# Fitting a helical minibinder to a SnoaL-like sheet

A tyrosine stands out from the β-sheet of our target, a SnoaL-like domain-containing protein, offering both an aromatic ring and a polar hydroxyl. Across this sheet lies an 89-residue minibinder, making contact through its first and third helices.

Target sequence: MDAARVVLGVMDAWKAGIDAGDPAQVAAAFTEDAVFQGLRPYGVGRHAVADYYGSQPAGMTVTYHLLESRLLADDVALGYLTATFSYPDRPPVDLAIGVTLVRLGGEWQVAQYQASAGQPASAGRSRLGHHGHDRR

Starting binder: GRRLSPEEQAAYRAELRQSADRLAELVDTHLSDPEARERFRREIAEVRRELEALPDDDIAAWWALFWEMQEIVAEIIAEARRERRRRAQ

Co-folded model of the target and the binder:
């Protein structure tokens, strides 16, 4: 199983919903009880995801670049990406996004999504890809 | 690199504190094995100490801690799913 293909498949569905201006389509990429934080206080569940994207400016689109991916288990994947949100009449916004995906009923969905407005690390670091959980 | 304004520093620190609180909530609501719960609580306590020690204008250190928290989230979720699979057998 290729972690990058798993993460790209789910995040492509997320992007498709955003580009379509369809908050319910975006939320369908998430688990029913997903923990989600964009640039507002966090929410729980698909309704929180849909409310967040429904509150965004009309015409918002996104491009993203997957930086890191890893399978932690047969049914759990981690992704780290950068995303640029573009708008018809304001400057774009760059975010770093961490996602945890889970496999439910043969489908992969986002169980946890965390955005940050900071600059991403310039190089892949061993915390994500080297020997997994080495904290010592 | 761009220096963080005082407002950006406060917002990033608040964001990281909220993330650490959510890690603790994930442990409390998703894990049942006492040894797993204690292990993750120790990791979260270390993350909180690192958060308090972050330099105000070190963007790389902020990013490193952000990613450490995302890795911990994924580990908690993986452990919770292992627990559920053991119960379903």
């Amino acid at each position: 199983m290729d972690a990058a293909r798993v993460v790209l498949g789910v995040m492509d569905a997320w992007k498709a919903g955003i580009d379509a201006g369809d908050p319910a389509q975006v939320a369908a990429a998430f688990t029913e009880d997903a923990v989600f934080q964009g640039l507002r206080p966090y929410g729980v569940g698909r309704h929180a995801v849909a409310d967040y994207y429904g509150s965004q400016p009309a015409g918002m689109t996104v491009t993203y670049h997957l930086l890191e991916s890893r399978l932690l288990a047969d049914d759990v994947a981690l992704g780290y990406l950068t995303a640029t949100f573009s708008y018809p009449d304001r400057p774009p916004v760059d975010l770093a996004i961490g996602v945890t995906l889970v496999r439910l009923g043969g489908e992969w969905q986002v169980a946890q999504y965390q955005a940050s407005a900071g600059q991403p690390a310039s190089a892949g670091r061993s915390r994500l890809g080297h020997h997994g959980h080495d904290r010592r | 690199g761009r220096r963080l304004s005082p407002e950006e520093q406060a917002a990033y620190r608040a964001e990281l504190r909220q993330s650490a609180d959510r890690l603790a909530e994930l442990v409390d609501t998703h894990l049942s094995d006492p040894e797993a719960r204690e292990r993750f609580r120790r990791e979260i306590a270390e993350v909180r100490r690192e958060l308090e020690a972050l330099p105000d204008d070190d963007i790389a250190a902020w990013w490193a801690l952000f990613w450490e928290m995302q890795e911990i989230v994924a580990e908690i979720i993986a452990e919770a799913r292992r627990e559920r699979r053991r119960r379903a057998q």

Every structure and every change in binding described here is computed, not measured. Each round mutates the reference, meaning the best binder so far.

## Helix 3 and the edges of the site

Problem: In round 1, if V73->F goes into the binder, is the complex more or less stable?

Solution: About equally stable, by prediction, so the reference stays. On helix 3, valine and phenylalanine both rest against target Q112, and the larger ring finds no new partner.

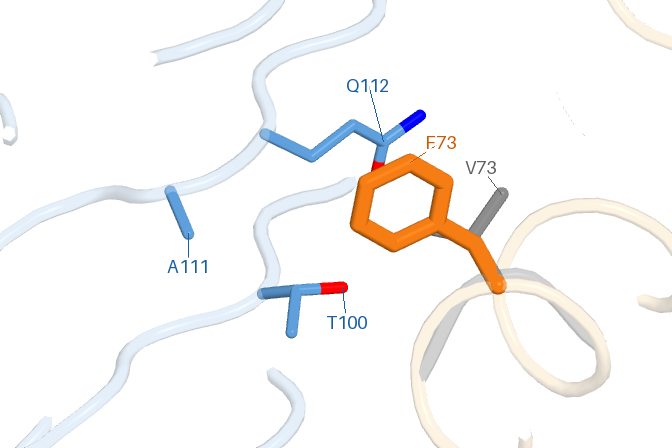
V73->F near target T100, A111 and Q112, with the old side chain gray, the new one orange and target residues blue. Dashes in these pictures mark polar contacts in a single prediction; a bond that most other predictions lack is treated as absent in the text.

Problem: Which way does affinity move with E68->Q in round 2?

Solution: Predicted affinity stays put, as does the reference. Binder E68, on helix 3, forms a salt bridge with target R127, whereas neutral glutamine lies against target R135. That bridge appears dispensable.

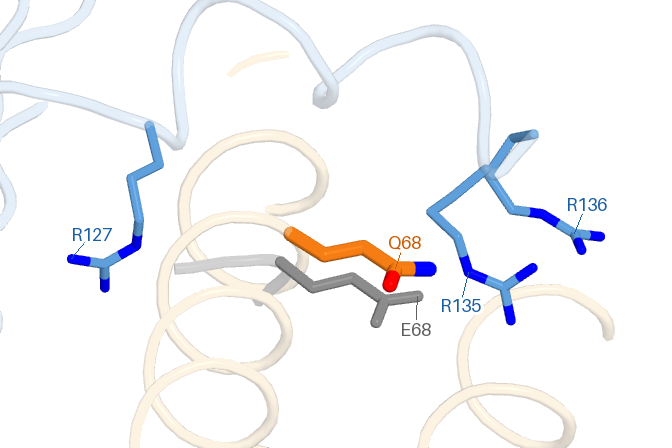
E68->Q beside target R127, R135 and R136.

Problem: Should we expect Y12->W and Q18->N to boost binding in round 3?

Solution: No, expect no change, and neither is kept. On helix 1, Y12 hydrogen bonds to the backbone of target A117 and G118, while tryptophan only leans on S116 and G118. Shortening binder Q18 loses its hydrogen bond to target Q37. These bonds may contribute little, or the new packing may compensate.

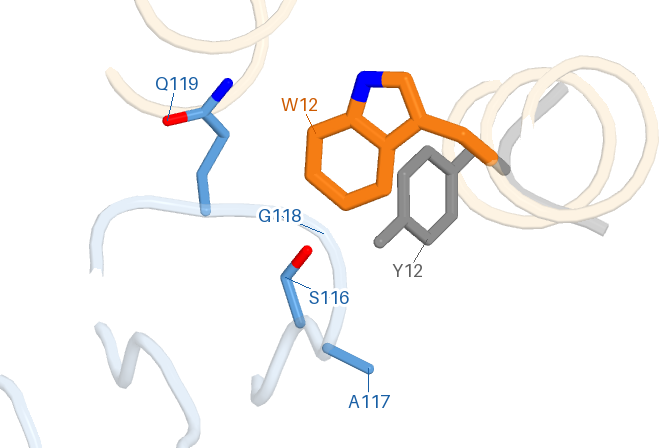
Y12->W alongside target S116 through Q119.

## Along the length of helix 3

Problem: If we make W63->F and R81->N in round 4, do we lose affinity?

Solution: Yes, predicted affinity falls steeply, and both are discarded. Binder W63 nestles against target A96 and the G118 to P120 loop. Farther along helix 3, R81 forms a salt bridge with target D75, touches V102 and hydrogen bonds to the backbone of R103. The variant cannot be placed reliably, and either mutation could be responsible.

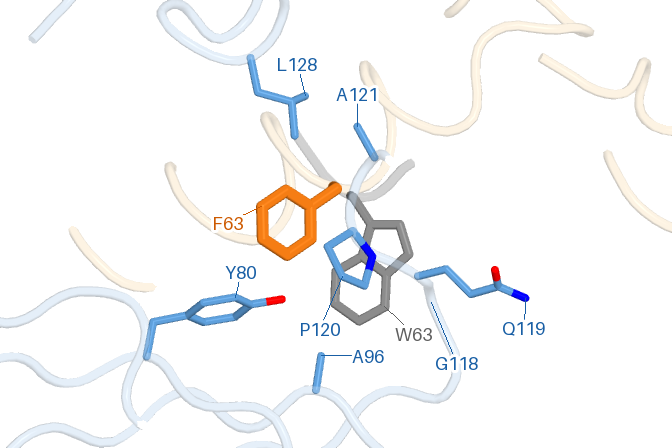
W63->F among target Y80, A96 and G118 through A121.

Problem: Is the complex more or less stable with round 5's E71->D and R81->K?

Solution: Far less stable in the model, so the reference stands. Both helix 3 mutations preserve charge, but aspartate is shorter and lysine lacks arginine's branched hydrogen-bonding tip. The respective salt bridges to target R70 and D75 may suffer, though the variant's position is too uncertain to tell.

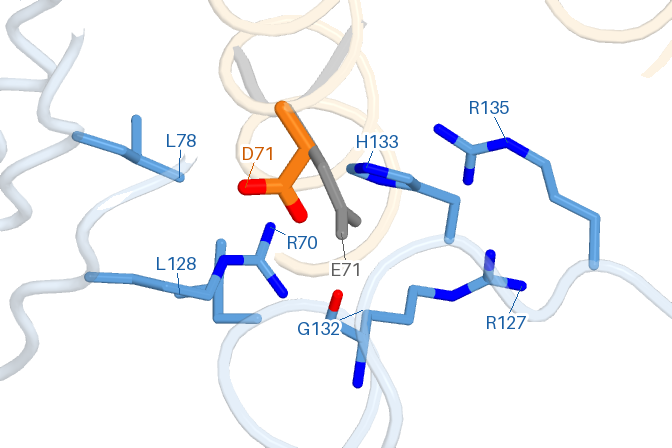
E71->D, laid onto the earlier design's pose, near target R70, L78 and R127.

Problem: Where does affinity go with E43->S and R81->D in round 6?

Solution: Sharply downward, the prediction says, and the pair is dropped. Binder E43, on helix 2, has no lasting target contact, while R81->D would put a negative charge near target D75. No trustworthy arrangement emerges, but the shared loss of R81 in rounds 4 to 6 suggests that this arginine matters.

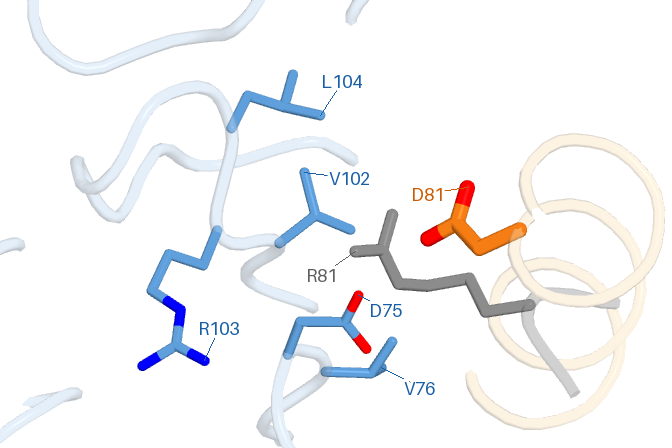
R81->D near target D75, V102 and R103.

Problem: Is V73->L likely to strengthen binding in round 7?

Solution: No, expect a decline, so valine stays. It touches target Q112, whereas the leucine variant has no dependable placement. Since the larger phenylalanine is tolerated, size alone is a poor explanation, and the contacts offer no other.

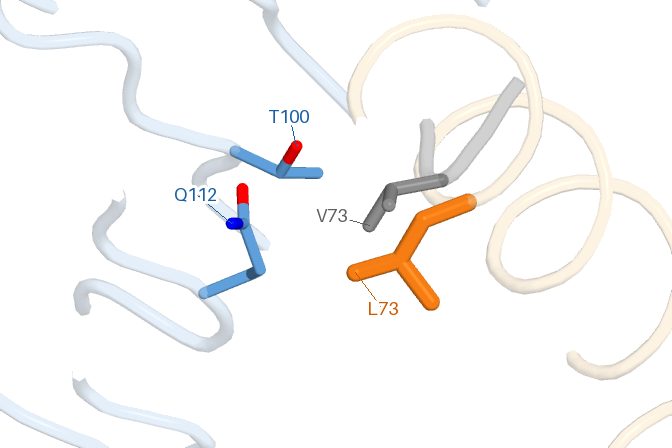
V73->L beside target T100 and Q112.

Problem: Do E15->F and W63->L cost us affinity in round 8?

Solution: Yes, a great deal by prediction, and neither survives. In the reference, E15 on helix 1 meets target S116, and binder W63 lies against the target's G118 to P120 loop. With the variant's geometry unresolved, the loss cannot be assigned to either mutation.

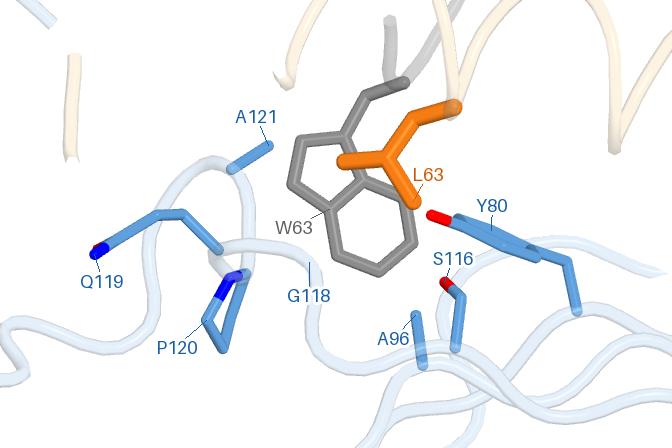
W63->L with target A96, S116 and G118 through A121.

Problem: With W63->D alone in round 9, does the complex become more or less stable?

Solution: More stable, as computed, and this becomes the reference. Aspartate gives up tryptophan's packing and only grazes target G118, Q119 and P120. A small polar residue may let helix 3 settle more comfortably, though the contacts do not explain the gain. Phenylalanine and leucine, the earlier substitutes, are both bulkier and hydrophobic, and each comes with a second mutation.

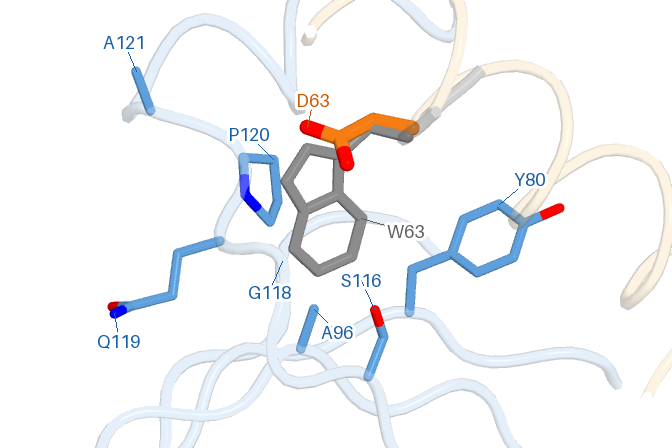
W63->D near target A96, G118, Q119 and P120.

## The face of the sheet

Problem: In which direction does E15->L move affinity in round 10?

Solution: Neither, according to the model, so E15 remains. Leucine keeps the contact with target S116 and adds Q37. Nearby, binder Y12 gains packing against S116 and binder Q18 a hydrogen bond to Q37. Extra contacts do not necessarily make a better design.

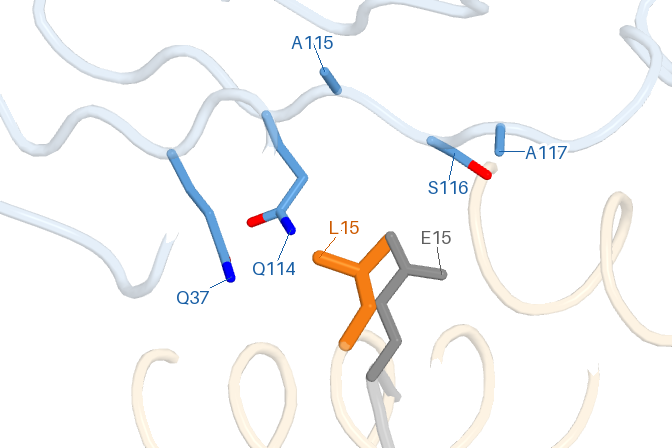
E15->L beside target Q37, Q114 and S116.

Problem: Should W67->K improve binding in round 11?

Solution: Yes, a large boost is predicted, and the mutation joins the reference. On helix 3, W67 lies against target Y80, A96, I97 and L128, with a backbone hydrogen bond to Y80. Lysine still touches Y80 and adds a salt bridge to target E68. It probably suits this spot because its hydrocarbon stem can follow the ring while its charged tip meets the acid.

The binder also shifts. Its F66 reaches target A96, its E75 replaces E71 in the salt bridge to target R70, and its S19 loses a hydrogen bond to target Q114.

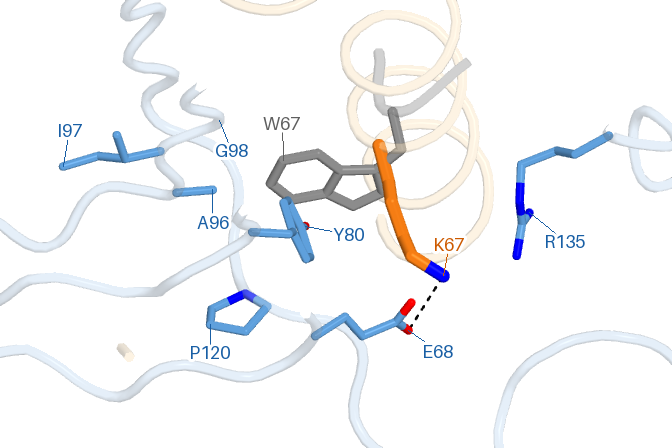
W67->K among target E68, Y80, A96 and I97.

## Helix 2 and its neighbor

Problem: If we make E46->D in round 12, does affinity suffer?

Solution: No, modelled affinity is kept, and the reference is unchanged. Neither acid makes a persistent target contact from this helix 2 position, so shortening the side chain has little to disturb.

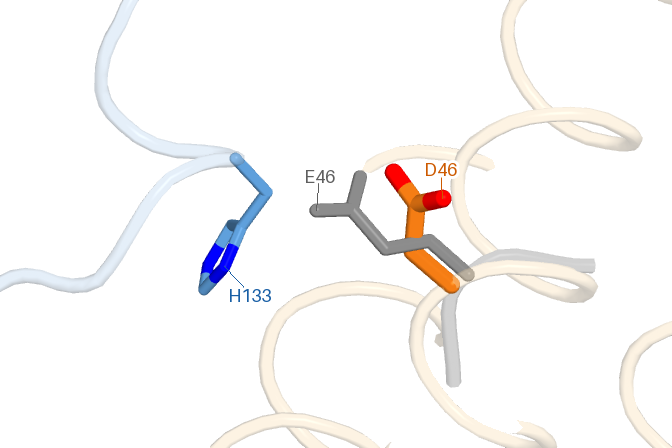
E46->D with target H133.

Problem: Do E46->L and V73->L leave the complex more or less stable in round 13?

Solution: About equally stable in the prediction, so neither is adopted. Binder position 46 stays off the interface, and L73 touches target Q112 as valine does. Binder S19 and Q70 gain hydrogen bonds to target Q114, and binder D63 meets target P120, while packing is lost at binder E15 and Q70. The contrast with round 7 suggests that leucine's effect depends on the surrounding design.

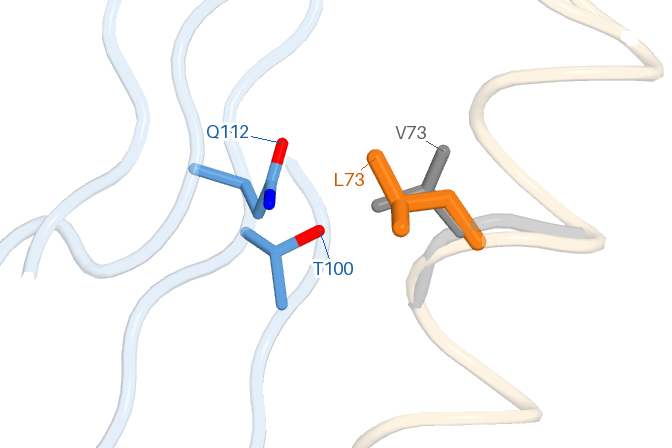
V73->L next to target T100 and Q112.

## Helix 1 and the adjoining sheet

Problem: Which way do S19->T and H30->R take affinity in round 14?

Solution: Upward, by prediction, and both helix 1 mutations enter the reference. Threonine, like serine, only brushes target Q114. H30 has no regular partner, but the longer, positive arginine reaches target D33, forming a salt bridge and a hydrogen bond to its backbone. That makes R30 the likelier contributor, although this round does not isolate it.

As the binder repositions, its Q70 gains a hydrogen bond to target Q112, its R22 loses those to target Q37 and Q114, and its E75 leaves target L72.

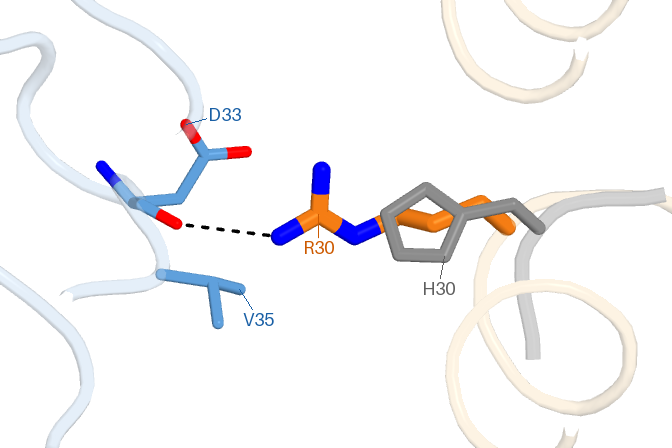
H30->R near target D33 and V35.

Problem: Can we expect a boost from R30->H and K67->W in round 15?

Solution: No, expect a large decline, so R30 and K67 stay. Histidine lets go of target D33. Tryptophan contacts target Y80, P120 and A123 but cannot form a salt bridge with target E68, and in the shifted complex binder F66 parts from Y80. The result supports the value of these charge pairs without separating their contributions.

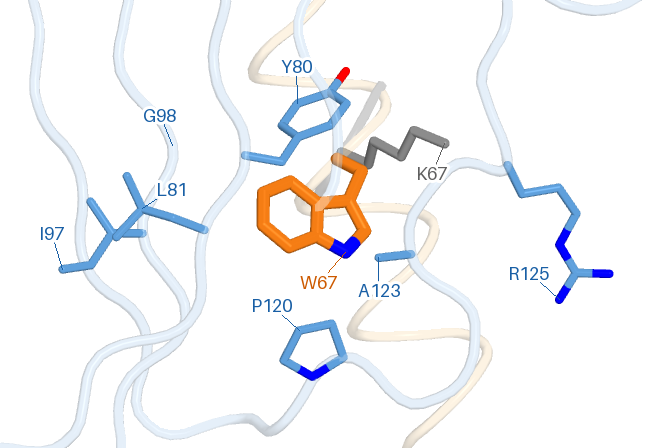
K67->W among target Y80, P120 and A123.

Problem: Do we give up affinity with R22->W in round 16?

Solution: Yes, computed affinity falls, and arginine is retained. On helix 1, R22 lies against target Y42 and hydrogen bonds to it, while tryptophan turns to target V35 and Q112. The binder moves, gaining hydrogen bonds to target Q114 but losing those from its R30 to target D33 and its Q70 to target Q112. The rigid ring may pull it out of a better polar fit.

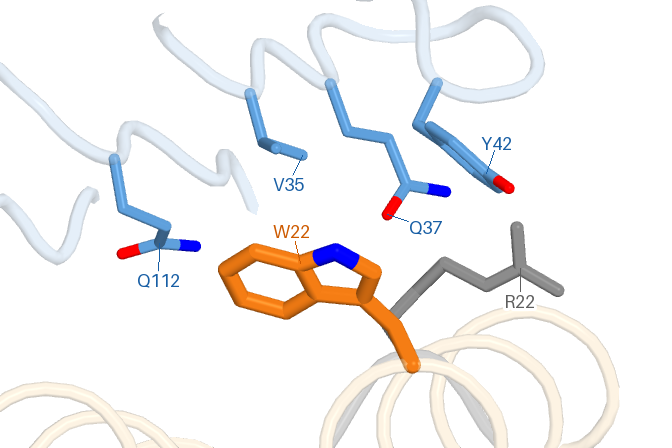
R22->W with target V35, Q37, Y42 and Q112.

## The whole interface

The best design comes from round 14 and carries S19->T, H30->R, W63->D and W67->K. It is predicted to bind far better than the start, with a confidently modelled interface.

Final binder: GRRLSPEEQAAYRAELRQTADRLAELVDTRLSDPEARERFRREIAEVRRELEALPDDDIAAWDALFKEMQEIVAEIIAEARRERRRRAQ

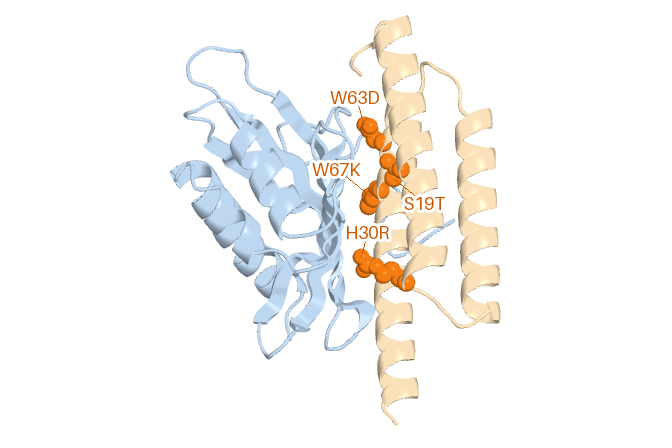
The final complex, with the target pale blue, the binder pale orange and side chains that differ from the start as orange spheres.

The predictions favor a binder whose helix 3 lies along the sheet. Its aromatic F66 covers target Y80 and A96, its small A74 fits against target L72, L78 and T100, and its polar Q70 bonds to target Q112, though no round mutates these positions.

Around that core, they favor long, positive side chains facing the target's acids: K67 for E68, probably R30 for D33, and R81 for D75, where the evidence comes only from paired mutations. They also prefer arginine at binder position 22, beside target Y42, and a small polar aspartate at binder position 63. They argue against replacing R81, even with lysine, and against tryptophan at binder positions 22, 63 and 67, where a charged residue fares better each time.